Engineer: The target is a DUF7122 domain-containing protein: MSDDETYLGLGEGEAAPDEHDTTSDASDRTETDLDENVSHRFDRLAPTDAERTVAGRPSREAVLQWWDDRFGIPPATFAEHTLWEKGNGKLWVLAGDAADPSDVEAVGMTFLRTRQEHWKPTTDAVQRFGDAATQNVIELKREEARRFAAGEDQSIDRWDGDWGYLIAAHELAGDRAILGVGLYVHGELRSMVPKGRRRDL

The starting minibinder is: SLPSYLEKLARSIREGREAPDVVIPKPSAFKGLSKKRKKQLKSFKRKYNEAQKTGDFLALAELNKEVKAFTAEVEADQ

Modelled complex:
């Protein structure tokens, strides 16, 4: 079992300042000029890269662009959602908003992990929003879908698209059913279904 | 069965989506909570963690209703 597959930070609940630069000279800012990430509470993501004030925290714009670039999920999908961080690179998505970050114990659902070089979508986010995806969706046959839901890794040679994180789906009665996140490398699809969600079907 | 599992999952997502997402407040969001009310908040966090762990979107929608009812009760007690 790979260490990447046992990284359970996604399921842990668990877990913006006023510094707007009104000049257009954003090239003078570096990551080291930003404030330290105070990871013990939730904070909203800044709307744009130029408005970022916290080191290591991506902007809302960058996160939505990533979902579009990776899976073809348009940014408009999230128009009524706010994005939050607690911890280093752990993101949550909330339908709506919350008034005061200092008074929040939990907000919405897990969304994305951005600490790694290759950002990692959560099973929650993929199940919730993956129906809108137009690329990097791997269609699993019935037995493959069964093994995937059980958390089993499997060889699938027919995939000729991008390597890395894929949305796993199975066609049911003419509709696409979303199973979760897989990691595809060297002809092997690893099921990223969290331990508590695995099913022996 | 796989078809039954996928149908249940899709229903949970659809029904959970129809309710607003949950926001669980800290005790600091309220003034002077009783020991009973603080225990209720801990119970909400536990239910949230369990529903997240199992991907039970319908349970999250139901929890949101509980949290809203709790908030209304606390505000009425002021």
């Amino acid at each position: 079992m790979s260490d990447d597959e046992t990284y359970l930070g996604l399921g842990e609940g668990e877990a913006a300042p006023d510094e707007h630069d009104t000049t257009s000279d954003a090239s003078d800012r570096t990551e080291t000029d930003l404030d330290e990430n105070v990871s013990h509470r939730f904070d909203r993501l800044a709307p744009t890269d130029a408005e970022r004030t916290v080191a290591g925290r991506p902007s809302r714009e960058a996160v939505l662009q990533w979902w579009d670039d990776r899976f073809g999920i348009p940014p408009a999908t999230f128009a009524e959602h706010t994005l939050w961080e607690k911890g280093n690179g752990k993101l949550w998505v909330l339908a709506g908003d919350a008034a005061d970050p200092s008074d929040v114990e939990a907000v919405g659902m897990t969304f994305l992990r951005t600490r790694q070089e290759h950002w990692k979508p959560t099973t929650d986010a993929v199940q919730r929003f993956g129906d809108a995806a137009t690329q990097n969706v791997i269609e699993l046959k019935r037995e493959e879908a069964r093994r995937f839901a059980a958390g089993e890794d499997q060889s699938i040679d027919r995939w000729d698209g991008d390597w890395g994180y894929l949305i796993a789906a199975h066609e049911l009665a003419g509709d696409r059913a979303i199973l979760g996140v897989g990691l595809y490398v060297h002809g092997e699809l690893r099921s990223m279904v969290p331990k508590g969600r695995r099913r022996d079907l | 069965s796989l078809p039954s599992y996928l149908e249940k999952l899709a229903r949970s997502i659809r029904e959970g989506r129809e309710a607003p997402d949950v926001v669980i407040p800290k005790p600091s969001a309220f003034k002077g909570l009783s020991k009973k009310r603080k225990k209720q908040l801990k119970s909400f966090k536990r239910k949230y963690n369990e529903a997240q762990k199992t991907g039970d979107f319908l349970a999250l929608a139901e929890l949101n209703k509980e949290v809203k009812a709790f908030t209304a009760e606390v505000e009425a007690d002021q």

Analyst: All structures and binding outcomes here are predicted, not measured.

Engineer: The first step is Val22Ile, where the binder's loop makes a backbone hydrogen bond with target Gly108. Is predicted binding stronger or weaker?

Analyst: Neither; about equal, so the start remains the working design. Isoleucine keeps that bond, which needs no particular side chain.

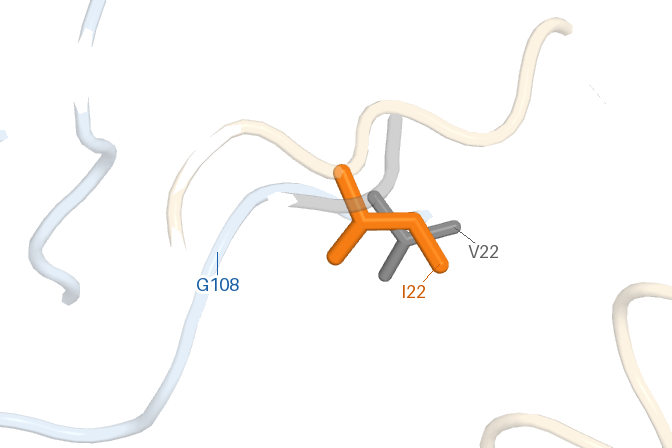
Val22Ile beside target Gly108, with the old side chain gray, the new one orange and target residues blue. Each close-up shows one of several predicted models, with close polar atoms joined by dashes; the text goes by what most predictions agree on, which may be fewer bonds.

Engineer: In helix 1, Leu2 rests against target Arg142, Ala145 and Leu201. How does Leu2Phe compare in predicted affinity?

Analyst: It closely matches the working design and is not kept. The ring trades target Arg142 for Arg146 and Ala149, apparently an even exchange.

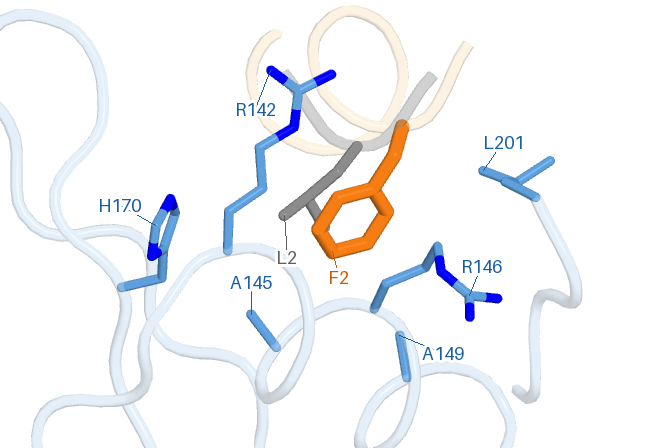
Leu2Phe among target Arg142, Ala145, Arg146, Ala149 and Leu201.

Engineer: The binder's strand residue Ile24 pairs backbones with target Glu105 and Ala106 and packs against both. Is Ile24Trp predicted to bind worse?

Analyst: Yes, far worse, so it is dropped. The backbone bonds survive but the packing goes, suggesting that tryptophan fits poorly where a compact, branched residue sits well.

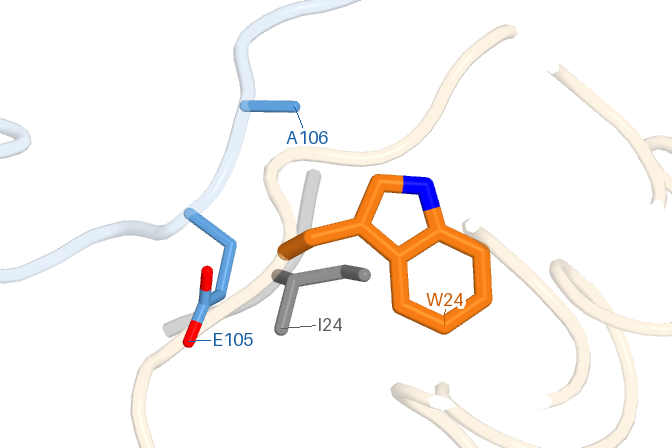
Ile24Trp beside target Glu105 and Ala106.

Engineer: Next come Tyr5Ile, Glu7Trp and Ala29His. Tyr5 contacts target Arg199 and Leu201, Glu7 grazes Leu172, and loop residue Ala29 meets Asp103. Should binding hold, rise or fall?

Analyst: It likely falls, so none is kept. Ile5 loses target Arg199, Trp7 lies against Leu172 and Ala173, and His29 adds a hydrogen bond to Asp103. Neighbouring helix 1 residues lose packing, which may matter, but no single swap can be blamed.

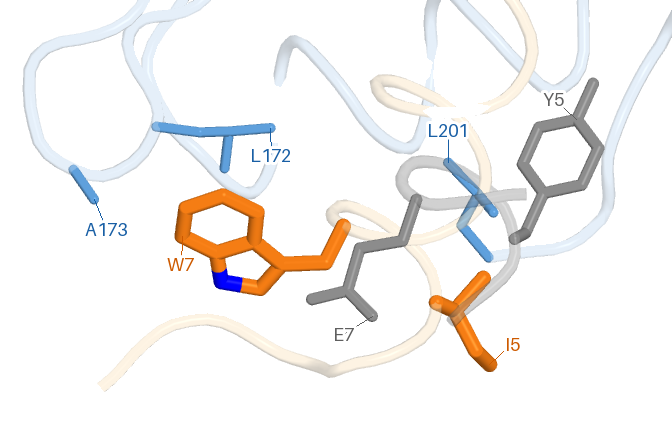
Tyr5Ile and Glu7Trp near target Leu172, Ala173 and Leu201, with the old binder overlaid on the new pose.

Engineer: Val23 touches target Leu94, Ala98 and Val104, Ala29 meets Asp103, and Phe57 in helix 3 touches Met109 and Gln127. Are Val23Met, Ala29His and Phe57Leu likely to strengthen binding?

Analyst: No, they probably weaken it greatly and are discarded. Met23 loses target Leu94, His29 bonds to Asp103, and Leu57 trades Gln127 for Arg128. Polar links elsewhere also vanish, including binder Lys45's salt bridge to target Glu105, so the cause may be shared.

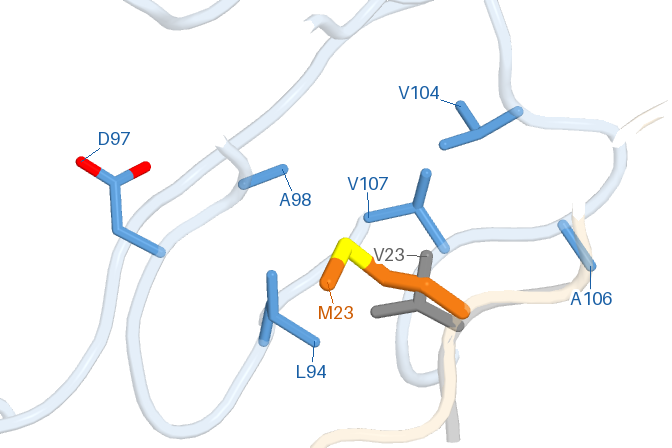
Val23Met among target Leu94, Ala98 and Val104.

Engineer: In helix 2, Gln52 touches target Met109 and bonds through its backbone to Arg197. Is modelled binding stronger or weaker with Gln52Asn?

Analyst: About equal, so glutamine stays. The shorter asparagine keeps the bond and loses the Met109 contact, which seems dispensable.

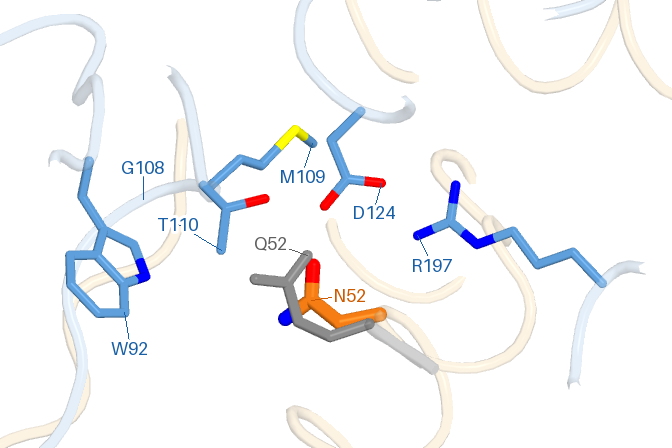
Gln52Asn near target Met109 and Arg197.

Engineer: Pro3 touches target Leu172, Pro20 has no lasting contact, and Val22 bonds to target Gly108. How does predicted affinity compare with Pro3Glu, Pro20Thr and Val22Ile together?

Analyst: This variant outperforms the working design and replaces it. Glu3 adds a salt bridge to target Arg142, and Ile22 now packs against Gly108. Thr20 touches target Met109 and Arg128 and makes a backbone bond with Ala95, while binder Asp21 loses its own bond there. Removing proline frees a backbone NH, which may help, though the swaps' shares cannot be separated.

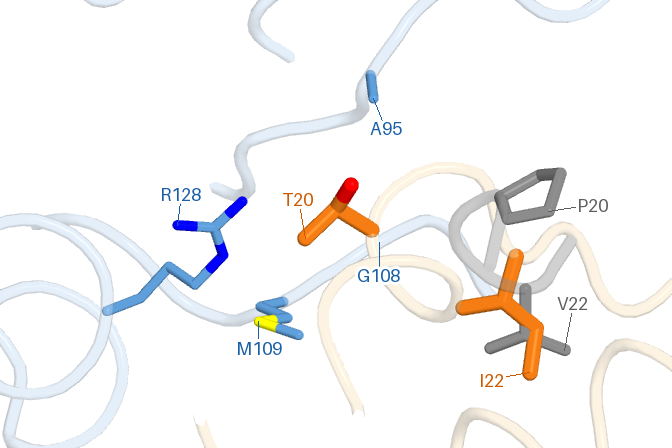
Val22Ile and Pro20Thr near target Ala95, Gly108, Met109 and Arg128.

Engineer: Ala29 leans on target Asp103. Is Ala29Gly predicted to bind worse?

Analyst: No, it is equivalent, and alanine stays. Glycine hardly reaches Asp103, so the methyl group probably contributes little.

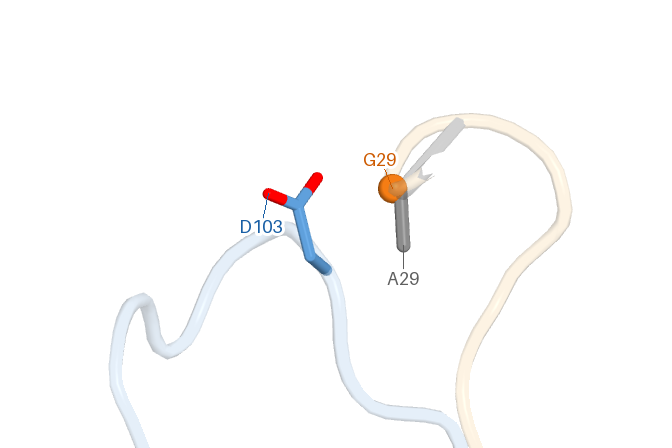
Ala29Gly beside target Asp103.

Engineer: Leu60, in helix 3, only brushes target Met109. Is Leu60Arg expected to keep, gain or lose binding?

Analyst: Likely to gain, and it joins the working design. Arg60 forms a salt bridge with target Asp124, which presumably outweighs having the target's positive Arg197 nearby.

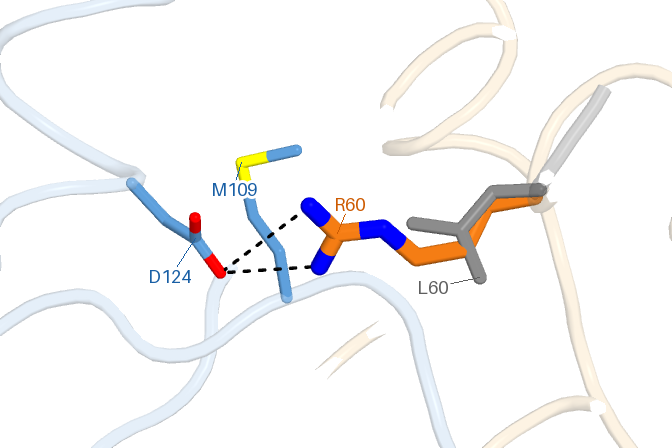
Leu60Arg near target Met109 and Asp124.

Engineer: Ile13 touches target Gln127, Arg17 packs and hydrogen-bonds with Arg128 despite their like charges, and Ser28 bonds to Asp103. Are Ile13Arg, Arg17Asp and Ser28Thr likely to strengthen binding?

Analyst: No, they probably weaken it and are dropped. Arg13 forms a salt bridge with target Asp131, Asp17 forms one with Arg128, and Thr28 keeps the Asp103 bond. However, binder Thr20 loses its packing against target Arg128 and Phe129, perhaps costing more than the charge pairs return.

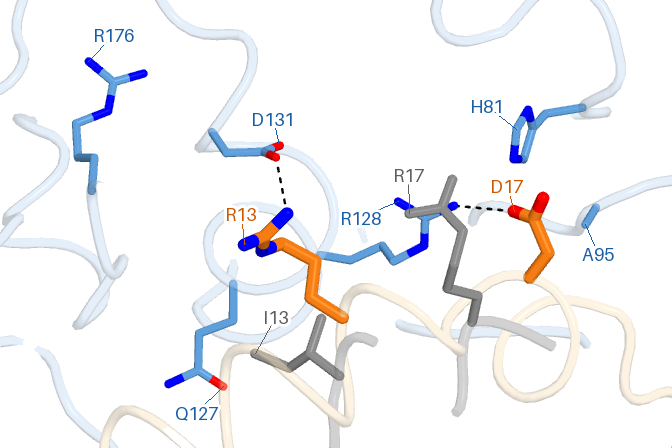
Ile13Arg and Arg17Asp near target Gln127, Arg128 and Asp131.

Engineer: Now Leu2Ile, Val23Met and Lys53Tyr. Leu2 touches target Arg142, Ala145 and Leu201; Val23 touches Leu94, Ala98 and Val107; Lys53's backbone bonds to Arg197. Stronger or weaker in the prediction?

Analyst: Neither, so nothing carries forward. Ile2 adds target Arg146, Met23 trades Leu94 and Val107 for Val104, and Tyr53 exchanges the bond for contact with Gly196. Methionine at 23 thus seems tolerable, at least in this company.

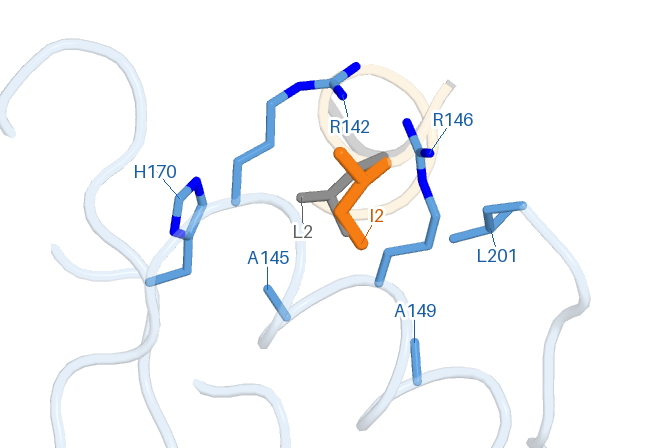
Leu2Ile among target Arg142, Ala145, Arg146 and Leu201.

Engineer: Leu6 nestles against target His170, Ala177 and Leu179. How does Leu6Lys compare in computed affinity?

Analyst: It falls far short of the working design, so leucine stays. Lysine abandons those partners for target Leu172, and binder Leu2 loses target Leu201. This largely nonpolar patch probably cannot accommodate a charge.

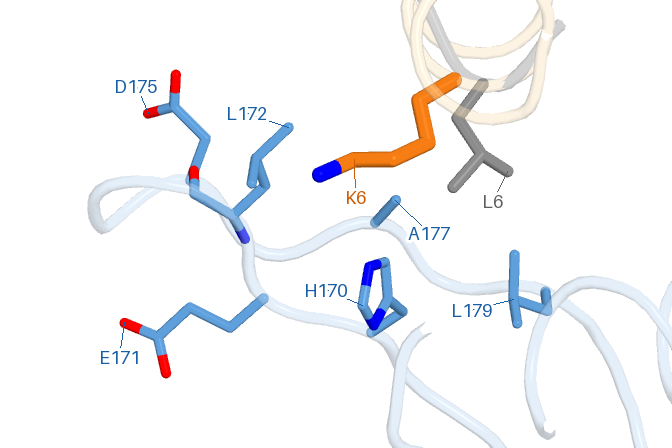
Leu6Lys among target His170, Leu172, Ala177 and Leu179.

Engineer: Ile13 meets target Gln127, Arg17 meets Arg128, and Thr20 bonds with Ala95 while touching Met109, Arg128 and Phe129. Is predicted binding worse with Ile13Leu, Arg17Pro and Thr20Glu?

Analyst: Yes, and they are set aside. Leu13 adds target Arg128, which Pro17 scarcely reaches. Glu20 keeps the backbone bond and forms a salt bridge with Arg128, but loses Phe129. That loss, or proline straining the helix, could be responsible.

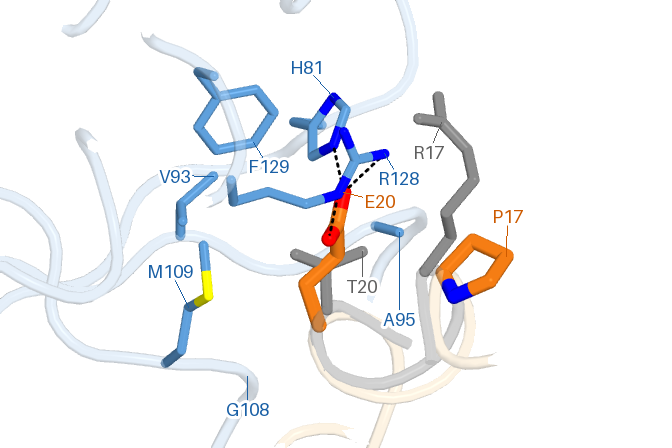
Thr20Glu and Arg17Pro near target Ala95, Met109, Arg128 and Phe129.

Engineer: Glu3 pairs with target Arg142, Thr20 bonds with Ala95, and Val23 touches Leu94, Ala98 and Val107. With Glu3Pro, Thr20Pro and Val23Leu, should binding hold, rise or fall?

Analyst: It likely falls sharply, so the working design stands. Pro3 loses the salt bridge, Pro20 has no stable contact, and Leu23 trades target Leu94 for Val104. This fits a useful role for Glu3 or Thr20, though Leu23 may contribute to the drop.

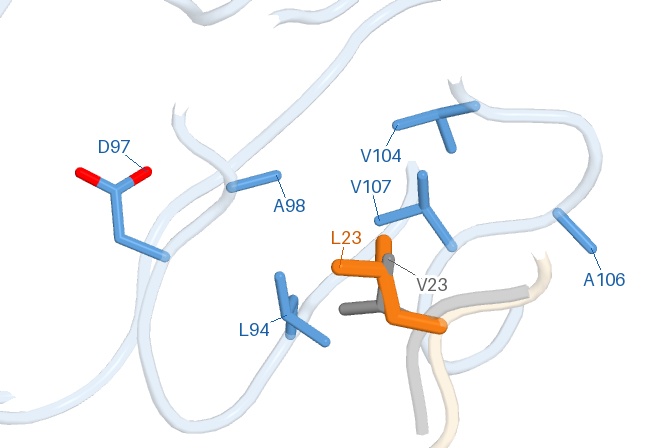
Val23Leu among target Leu94, Ala98, Val104 and Val107.

Engineer: Leu2 and Val23 still have the same partners, and Lys45 in helix 2 forms a salt bridge with target Glu105. Are Leu2Asp, Val23Trp and Lys45Asn likely to strengthen binding?

Analyst: No, they probably weaken it and are not kept. Trp23 adds target Ala99 and Val104, but Asp2 disengages, Asn45 loses the salt bridge, and binder Leu6 leaves target Ala177 and Leu179. Those losses plausibly outweigh the added packing.

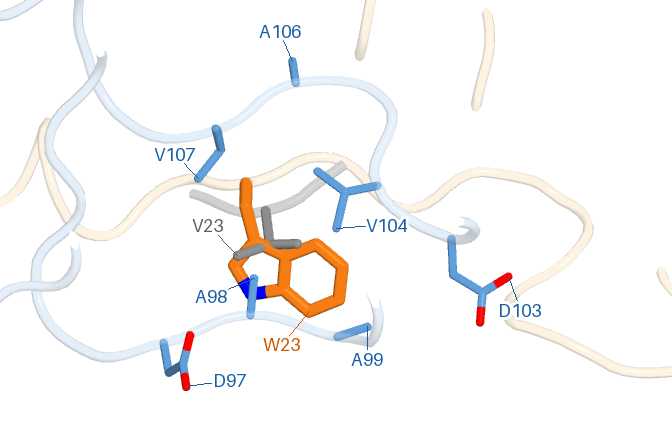
Val23Trp among target Ala98, Ala99, Val104 and Val107.

Engineer: Loop residue Ser28 hydrogen-bonds to target Asp103. Is predicted binding stronger or weaker with Ser28Leu?

Analyst: About equal, and serine stays. Leucine only skims Asp103, so that bond appears to matter little.

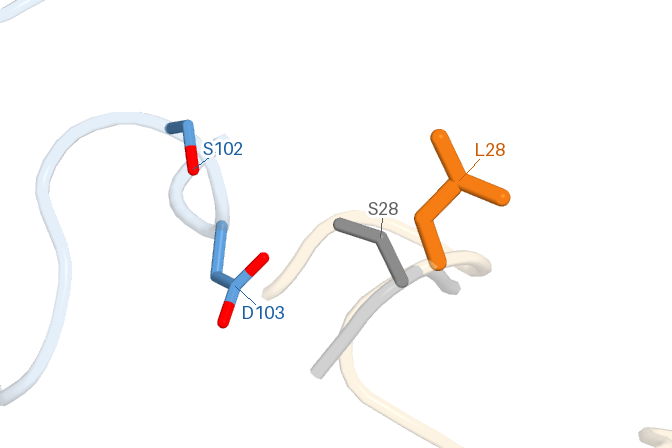
Ser28Leu beside target Ser102 and Asp103.

Engineer: Which design is best overall?

Analyst: The one carrying Pro3Glu, Pro20Thr, Val22Ile and Leu60Arg, with a confidently modelled interface and far better predicted binding than the start: SLESYLEKLARSIREGREATDIVIPKPSAFKGLSKKRKKQLKSFKRKYNEAQKTGDFLARAELNKEVKAFTAEVEADQ

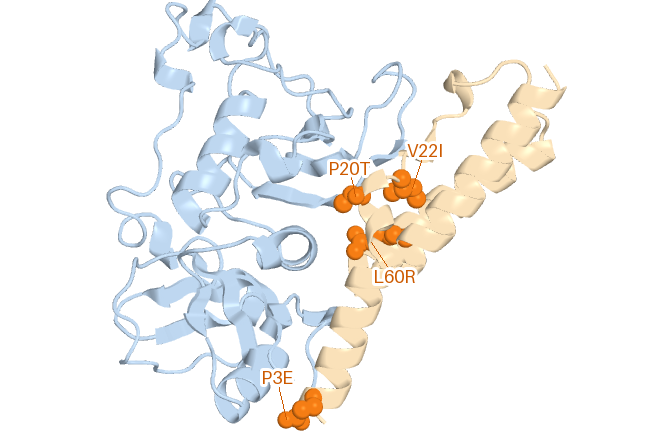
The final complex, with the target pale blue, the binder pale orange and side chains changed from the start as orange spheres.

Engineer: What does this target want from a binder?

Analyst: The predictions favor nonpolar anchors on helix 1, especially Leu6 against target His170, Ala177 and Leu179, with more latitude among hydrophobic residues at position 2. They also favor backbone pairing along target Asp103 to Gly108, with a compact, branched side chain at binder position 24. Nothing tried at 23 shows an advantage over valine.

Around that core, they favor opposite charges: binder Arg60 with target Asp124, the clearest case, and, on evidence from combined swaps, Glu3 with target Arg142 and Lys45 with target Glu105. Similar evidence supports Thr20, which bonds with target Ala95 and packs near Phe129. Binder positions 28, 29 and 52 tolerate the single swaps tried.

The predictions disfavor lysine at 6 and tryptophan at 24, and less certainly aspartate at 2, proline at 3, 17 or 20, and salt bridges gained at the expense of existing packing.